How does a small protein grip a patch of hydrophobic side chains surrounded by charges of both signs? That was the problem posed by a largely helical site on the Thoeris protein ThsB, a TIR-like domain-containing protein. All structures and outcomes here were computed, not measured.

The target sequence: MAYRNGVYVAFNGCGTTDPTDSDIKYFNLLKAWSENPNNNFRFVDSHQKTYKVLDSSTKKTLLDRLNERMATSKLLLLIVTENTINSSDIVDHEIKRAILHDELPVIVAYTDKSIVKNVTSEMKNKLPKILQNIVNDKECKILFIPFKMNAIAKAIKDFGVNQVKDKDNGIYTYKDKDSWD

The starting minibinder, 92 residues long: MSMSFTEALELAEKAAKEYIGDDYTIIGANKKYSDKAKELVKKKYPDYKIVFVYLAKKGDVRYYIYVLQKGDKKKIIMVRVENGKFYVKKLQ

Backbone model:
């Protein structure tokens, strides 16, 4: 069995090279948290995601590279903002790869929440349409958290492919957590 | 050379659109059905490698579209699960 220790971070970065205009800033925050020696936050980054197809690279080449990085990943971490519903074909491909091929659990981290105990229709409606359909049919293992350092640290430990193998498909939250600060 | 995931996905999605139509949803693995569907395909095509399985649902019917490869040869096999019964059909 292939070794899987990576966190594959997915986000909507298509259509811009300006990091302040895309969700790549949240991925960069994760990396900054991990690089700060005062934080108790570390993760194995499967991929430095590019949100732009370079002139020298085809879409097929970029998809093949992300497939290789997904193959060593233990989970898909999707950063959810108001932009996420308008996700690109790249994010849809990542979701299809994670769920259909690698059978990975999915963690969705909401940038507009400080606590997530219950999943509302408003939260589901922010997900890419393909993932909304899968969640509504309860055909994946998906954990809903806020985009908070301590929540993500705990989720990465709890919700990897080896940790969820005996769990039923369905929606998961940390119902007993009142604060992630 | 083994077929890439991207190539296998394109083949499976084309077959899904042709056979199932446009109103299906993609689903995740379900051990109750996925293991039996895989076993049936392996029994019928033992010389082929399973490169990829595309998981779809339309209403209460589940469709497992297998992309198989043996050297340069490719097959696309559908397992339809309806009312707990499994039906295997060669698509290509």
């Amino acid at each position: 069995m292939a070794y899987r220790n990576g966190v594959y971070v997915a986000f909507n970065g298509c259509g811009t090279t300006d990091p302040t205009d895309s969700d790549i800033k949240y991925f960069n925050l994760l990396k900054a948290w991990s690089e700060n020696p005062n934080n108790n936050f570390r993760f194995v980054d499967s991929h430095q995601k590019t949100y732009k197809v370079l002139d020298s690279s085809t879409k097929k080449t970029l998809l093949d590279r992300l497939n290789e990085r997904m193959a060593t990943s233990k989970l898909l971490l999707l950063i959810v903002t108001e932009n996420t519903i308008n996700s690109s074909d790249i994010v849809d491909h990542e979701i299809k790869r994670a769920i259909l091929h690698d059978e990975l659990p999915v963690i969705v981290a909401y940038t507009d929440k400080s606590i997530v105990k219950n999943v509302t229709s408003e939260m589901k409606n922010k997900l890419p349409k393909i993932l909304q359909n899968i969640v509504n049919d309860k055909e994946c293992k998906i954990l809903f958290i806020p985009f908070k350092m301590n929540a993500i640290a705990k989720a990465i430990k709890d919700f990897g492919v080896n940790q969820v193998k005996d769990k039923d498909n369905g929606i998961y939250t940390y119902k007993d957590k009142d604060s992630w600060d | 050379m083994s077929m890439s995931f991207t190539e296998a996905l394109e083949l499976a999605e084309k077959a899904a659109k042709e056979y199932i139509g446009d109103d299906y949803t993609i689903i995740g693995a379900n051990k109750k059905y996925s293991d039996k569907a895989k076993e049936l395909v392996k029994k019928k095509y033992p010389d082929y490698k399973i490169v990829f399985v595309y998981l779809a649902k339309k209403g209460d019917v589940r469709y497992y579209i297998y992309v198989l490869q043996k050297g340069d040869k490719k097959k696309i096999i559908m397992v339809r699960v309806e009312n707990g019964k499994f039906y295997v059909k060669k698509l290509q």

The binder's first helix laid Phe5, Thr6, Leu9 and Glu13 against the target's helices. Its Ile26, Phe52, Tyr54 and Leu55 gathered around target Leu100, and its Arg62 paired with target Glu139. Each trial modified the best design so far, which we'll call the parent.

Following E13N and K57N, predicted binding was sharply reduced. Binder Glu13 had formed a salt bridge with target Lys96, while Lys57, on the first strand, only grazed target Asp137. The variant could not be placed reliably. Losing the charge opposite Lys96 was a plausible cause, though neither substitution was tested alone. The parent stayed.

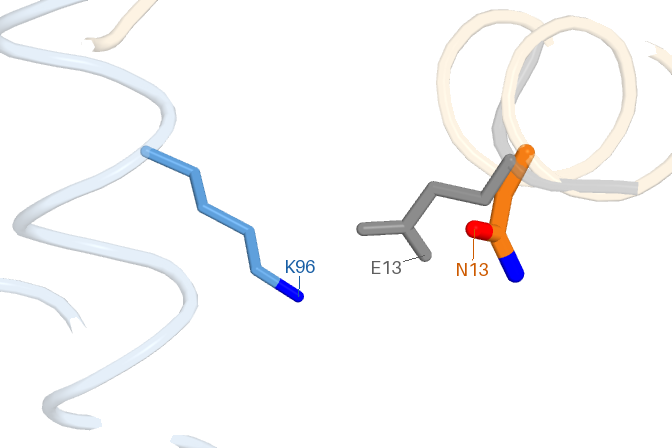
E13N laid onto the earlier pose beside target Lys96, with the old side chain gray, the new one orange and the target blue. Here and below, any dashes link polar atoms that lie close in one sampled model; the text goes by what most predictions agree on, which may be fewer bonds.

Under A29P and S34T, modelled affinity moved upward. In the binder's loop, proline kept alanine's packing against target Glu103 but lost a backbone hydrogen bond to target Asn169. Position 34, in the second helix, made no lasting contact before or after. The contacts did not explain the gain, although proline may have stiffened the loop. Both substitutions were carried forward.

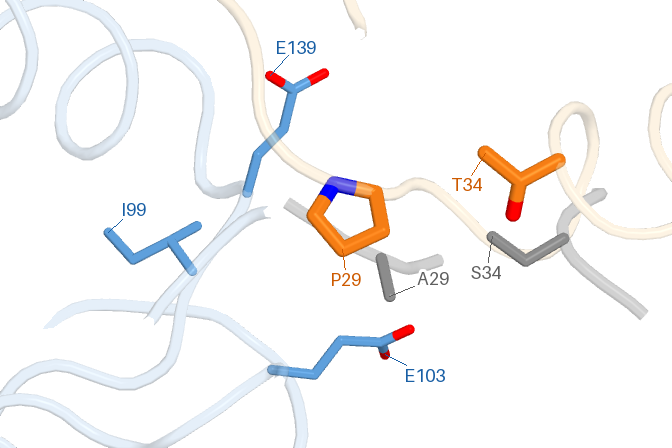
A29P and S34T, with target Ile99, Glu103 and Glu139.

Carrying A8E and I26V, the binder formed a predicted interaction that roughly matched the parent's. Its new Glu8 just brushed target His101. In the loop, valine lost isoleucine's reach to target Lys96 but still touched Leu100 and Ile130, so keeping that hydrophobic pair covered may have been enough. The parent was retained.

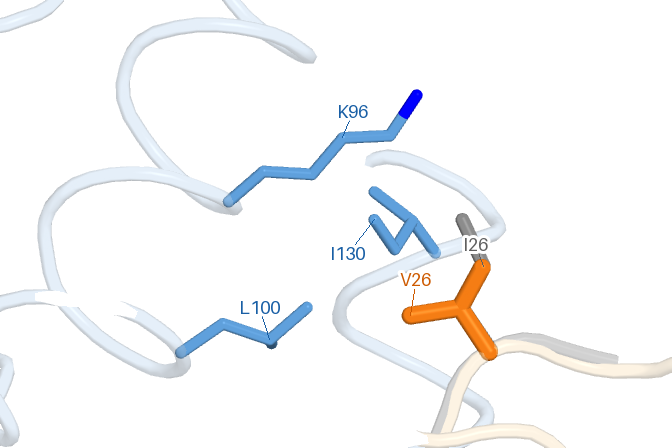
I26V, with target Lys96, Leu100 and Ile130.

The short version for T6L and I26L: much worse predicted binding. Binder Thr6 had hydrogen-bonded to target Asn67 and rested against Leu63 and His93. Leucine, lacking a hydroxyl, kept only Leu63. Binder Leu26 preserved its position's contacts and added target Ile134, so suspicion fell more on position 6. Neither was kept.

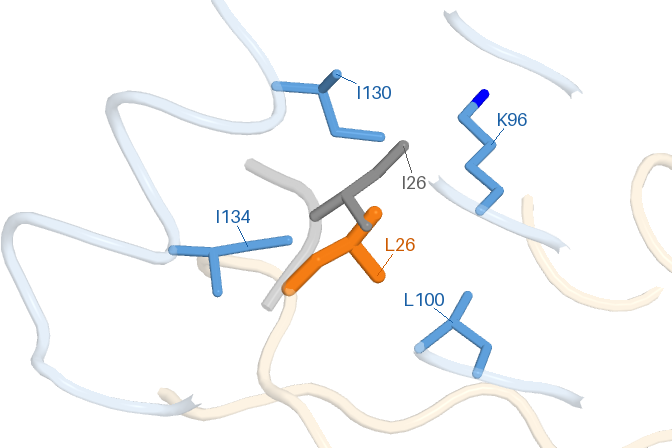
I26L, with target Lys96, Leu100, Ile130 and Ile134.

Compared with the parent, the binder carrying I26V and I27Y showed a large loss of computed affinity and was dropped. Binder Val26 again lost target Lys96. Binder Ile27 had skimmed target Leu100, Ile134, Asp137 and Glu139, whereas tyrosine settled against Glu139. Since valine had been tolerated earlier, the bulky ring was the likelier problem.

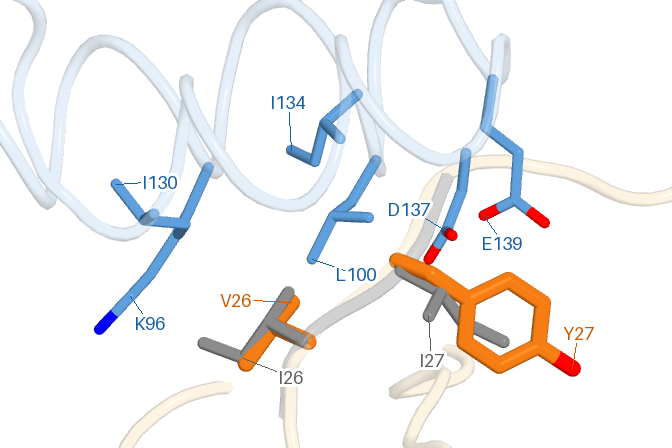
I26V and I27Y, with target Lys96, Leu100, Ile130, Ile134, Asp137 and Glu139.

So, the L55R and D72N variant versus the parent: the variant was predicted to bind tighter. On the binder's first strand, Leu55 had hardly reached target Leu100. Arginine hydrogen-bonded to that residue's backbone and made a salt bridge with target Glu103. A long side chain with a positive tip seemed well suited to this acidic edge of the hydrophobic patch. Binder Pro29 and Asn30 also gained hydrogen bonds to target Asn169 and Glu139, respectively. Loop position 72 made no stable contact either way, so arginine was the more plausible contributor, though it was not isolated. This became the parent.

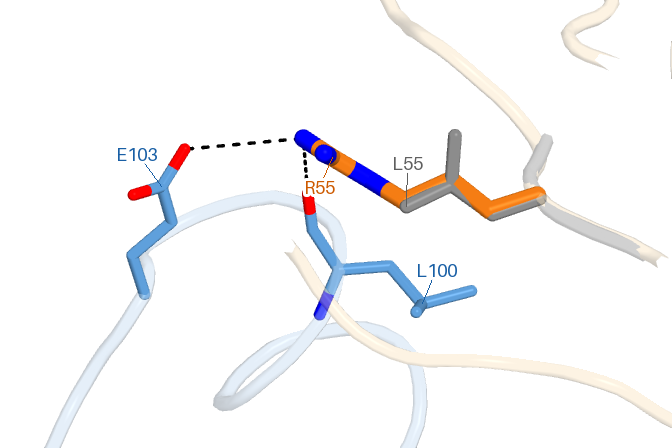
L55R, with target Leu100 and Glu103.

Following L9A and R62L, modelled binding was greatly reduced, and no dependable bound arrangement emerged. Binder Leu9 had leaned on target Lys96, and Arg62, on the second strand, had paired with target Glu139. Alanine offers less packing surface and leucine has no charge, so either loss could have mattered. The parent stood.

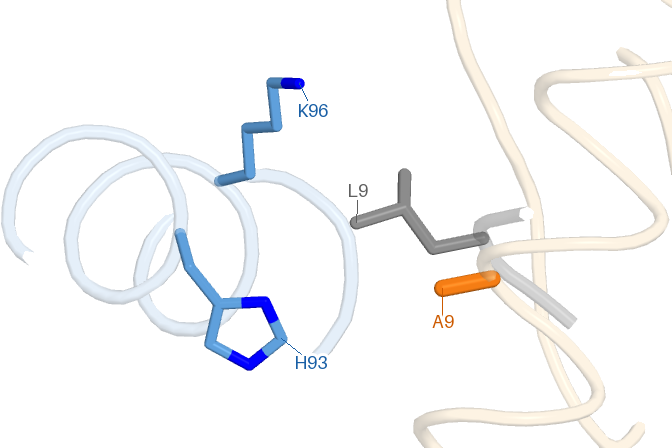
L9A, with target His93 and Lys96.

Under L9V and I26Y, predicted affinity moved steeply downward, and the pair was discarded. Both original binder residues had touched target Lys96, with Ile26 also covering target Leu100 and Ile130. Valine is less comfortable in a helix, and tyrosine may have crowded the patch, but there was no trustworthy complex in which to check.

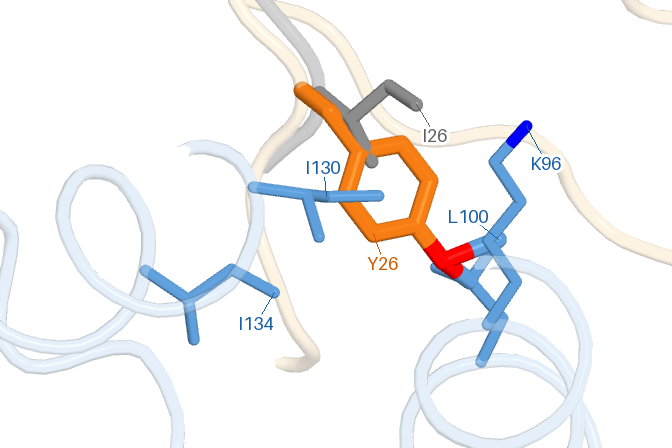
I26Y, with target Lys96, Leu100, Ile130 and Ile134.

Carrying F5W and E13K, the binder formed a far weaker computed interaction than the parent did. Binder Phe5 had nestled among target Asn67, His93, Lys96, Arg97 and His101, where tryptophan may not have fitted. Lysine at 13 presumably turned attraction to target Lys96 into repulsion. The variant's placement was uncertain, and it was set aside.

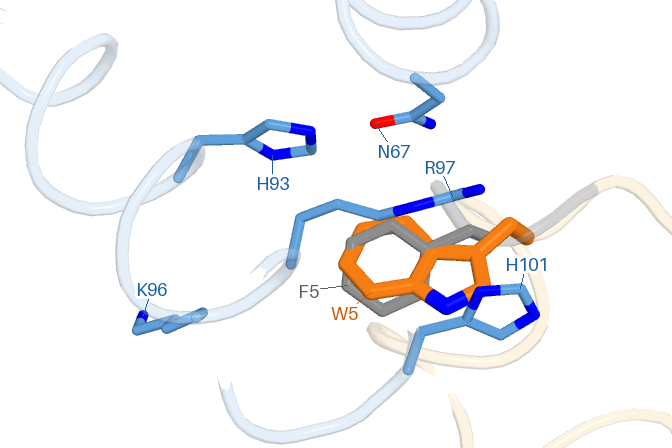
F5W, with target Asn67, His93, Lys96, Arg97 and His101.

The short version for F5L and R62P: far poorer expected binding. Of the ring's partners, binder Leu5 retained only target His101. Proline at 62 gave up the salt bridge to target Glu139 and, lacking a backbone NH, may also have disturbed its strand. Neither went forward.

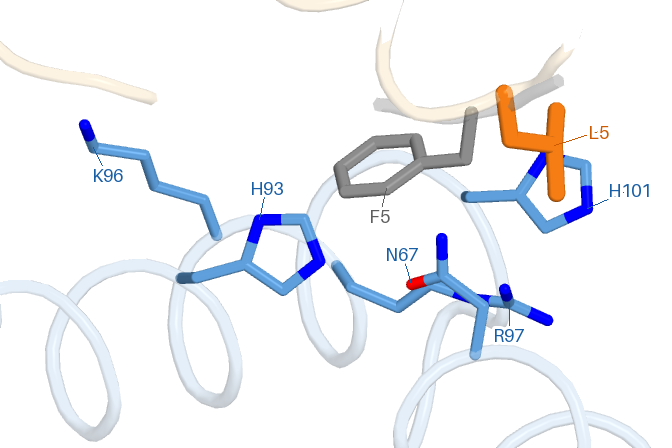
F5L, with target Asn67, His93, Lys96, Arg97 and His101.

Relative to the parent, the binder carrying T25V and F52H showed a loss of predicted affinity. In the loop, Val25 kept target Asn133 and added Ile134. On the strand, His52 kept target Leu100 but lost His101, perhaps because a smaller, more polar ring covered that surface less well. Loop hydrogen bonds to target Glu139 also disappeared. The parent remained.

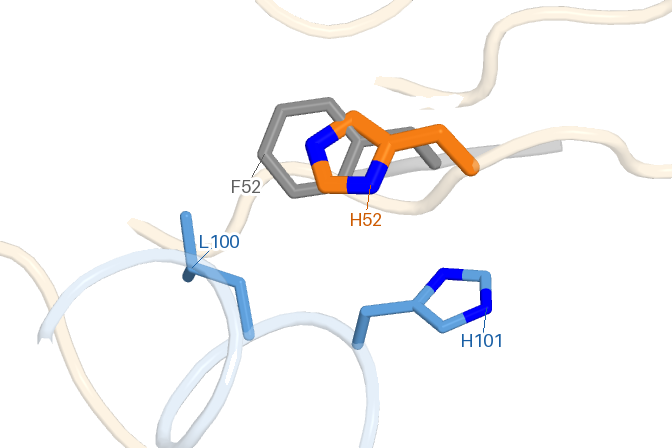
F52H, with target Leu100 and His101.

So, N30Y with R62Q versus the parent: the variant was modelled as binding much more weakly. Binder Asn30 and Arg62 had both held target Glu139, one by a hydrogen bond and the other by a salt bridge. Neither replacement kept a steady contact, and binder Gly28 lost its bond to that glutamate too, suggesting that a shared anchor had come loose. The variant was dropped.

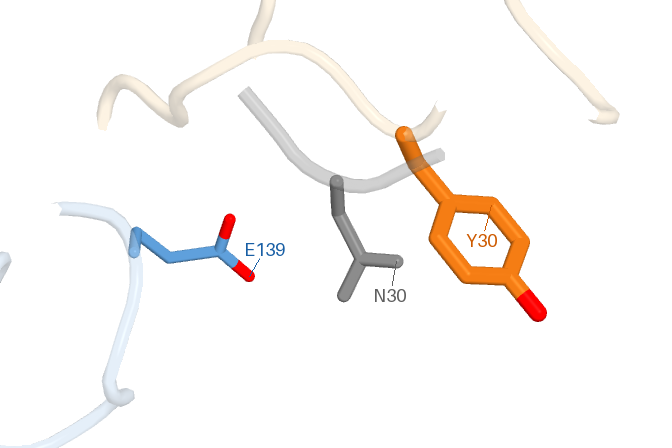
N30Y, with target Glu139.

Following G28D and K31T, computed binding was strongly reduced. Binder Asp28 kept the backbone bond to target Glu139, packed against it and hydrogen-bonded to target Asn169, while position 31 stayed out of steady contact. However, binder Pro29 and Asn30 lost their hydrogen bonds. Replacing a flexible glycine with an acid, beside an acidic target residue, may have rearranged the loop. The parent was kept.

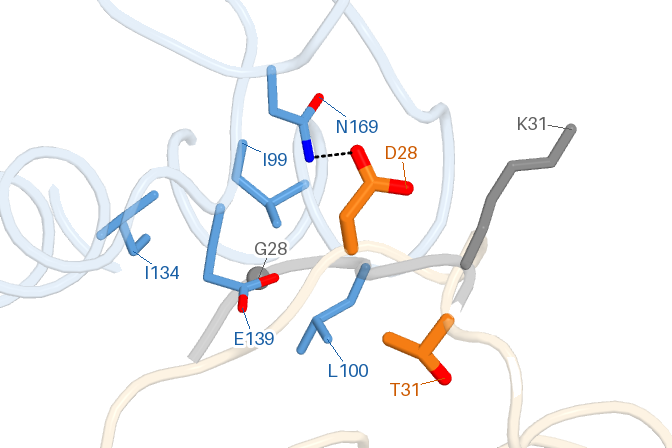
G28D and K31T, with target Ile99, Leu100, Ile134, Glu139 and Asn169.

Under F5L and V51L, expected affinity fell a long way. Binder Leu5 reached only target Arg97 and His101, and strand position 51 lost its faint touch on target His101. Leucine had again covered less than phenylalanine, supporting the idea that this spot suited a flat ring. Both substitutions were discarded.

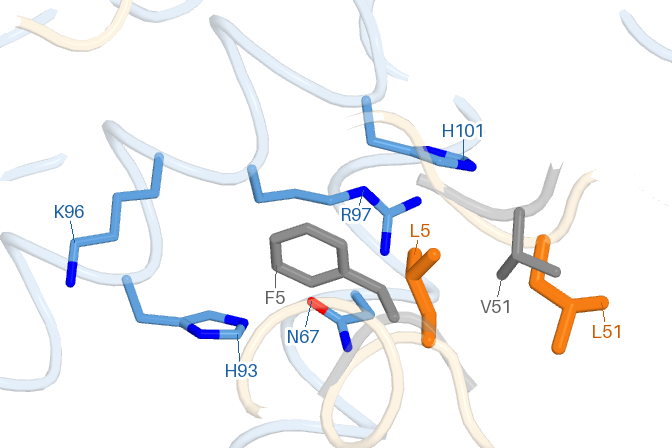
F5L and V51L, with target Asn67, His93, Lys96, Arg97 and His101.

Carrying T6Y and F52Q, the binder made a predicted interaction much weaker than the parent's and was not retained. Its Tyr6 lay against target Lys60 and Leu63, without threonine's bond to Asn67, so a hydroxyl on a long ring was apparently no substitute. Binder Gln52 hydrogen-bonded to target His101 but gave up the aromatic packing there and on Leu100.

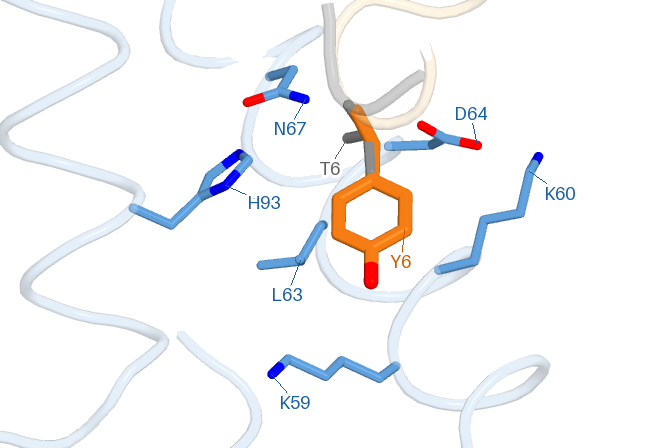
T6Y, with target Lys59, Lys60, Leu63, Asp64, Asn67 and His93.

The short version for I27T and K57A: much worse modelled binding. Binder Thr27 traded isoleucine's light contacts for packing on target Glu139. In this parent, Lys57 formed a salt bridge with target Asp137, which alanine could not replace. That loss, along with binder Asn30's hydrogen bond, may have contributed. The parent stayed.

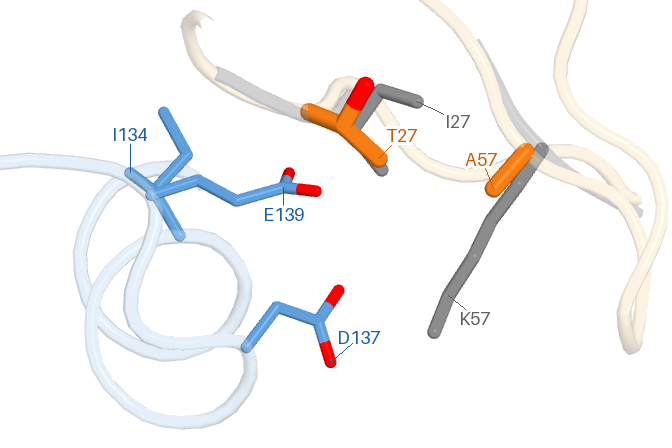
I27T and K57A, with target Ile134, Asp137 and Glu139.

Compared with the parent, the binder carrying S4Q and P29L showed a loss of computed affinity. Position 4 gave up a marginal contact with target Lys60. Binder Leu29 kept target Glu103 and Asn169 and added a backbone bond to Glu139, but binder Gly28 and Asn30 lost their bonds to that glutamate. Proline may have held a more useful loop shape, and it stayed, as did Ser4.

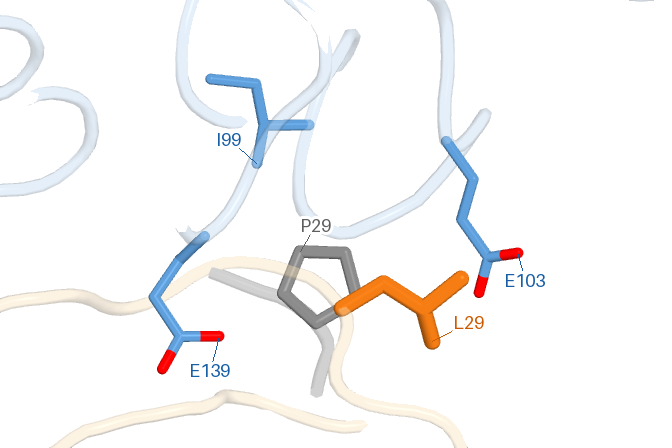
P29L, with target Ile99, Glu103 and Glu139.

So, I27L with Y54N versus the parent: the variant was predicted to bind far more weakly. Binder Leu27 settled on target Glu139, while Asn54 scarcely reached target Leu100, where tyrosine had packed. Binder Pro29 and Asn30 lost hydrogen bonds, and Phe52 left target His101. Extra contacts from binder Arg55 apparently did not compensate, and the pair was dropped.

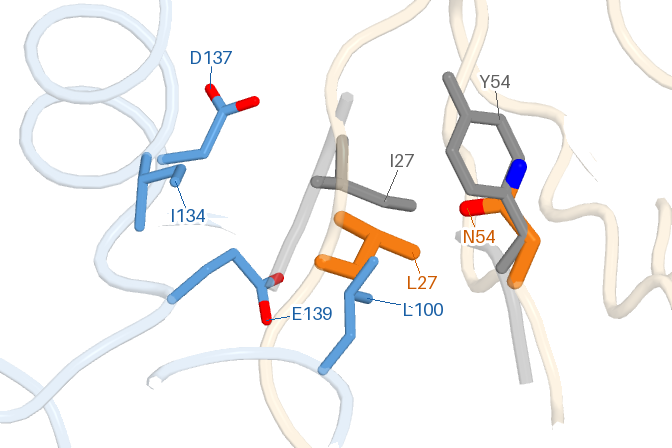
I27L and Y54N, with target Leu100, Ile134, Asp137 and Glu139.

The best design overall carried A29P, S34T, L55R and D72N. It was predicted to bind far better than the start, with a confidently modelled interface.

Its sequence: MSMSFTEALELAEKAAKEYIGDDYTIIGPNKKYTDKAKELVKKKYPDYKIVFVYRAKKGDVRYYIYVLQKGNKKKIIMVRVENGKFYVKKLQ

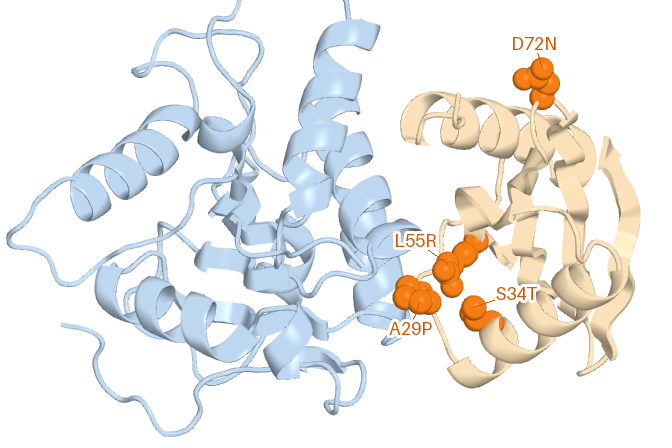
The final complex, with the target pale blue, the binder pale orange and the side chains from A29P, S34T, L55R and D72N as orange spheres.

What did this target want? On the binder's first helix, the predictions favored a phenyl ring at 5, a small hydrogen-bonding threonine at 6, and leucine at 9 with an acid at 13 against target Lys96. Over target Leu100, they favored a branched aliphatic residue at 26 and aromatics at 52 and 54. Along the acidic rim, they favored positive charges at 55, 57 and 62, facing target Glu103, Asp137 and Glu139, beside a binder loop of Ile27, Gly28, Pro29 and Asn30. Because substitutions came in pairs, these assignments remained inferences. The changes to avoid, by the same predictions, were removing salt bridges, replacing packing aromatics with smaller or polar side chains, and adding bulk to that loop.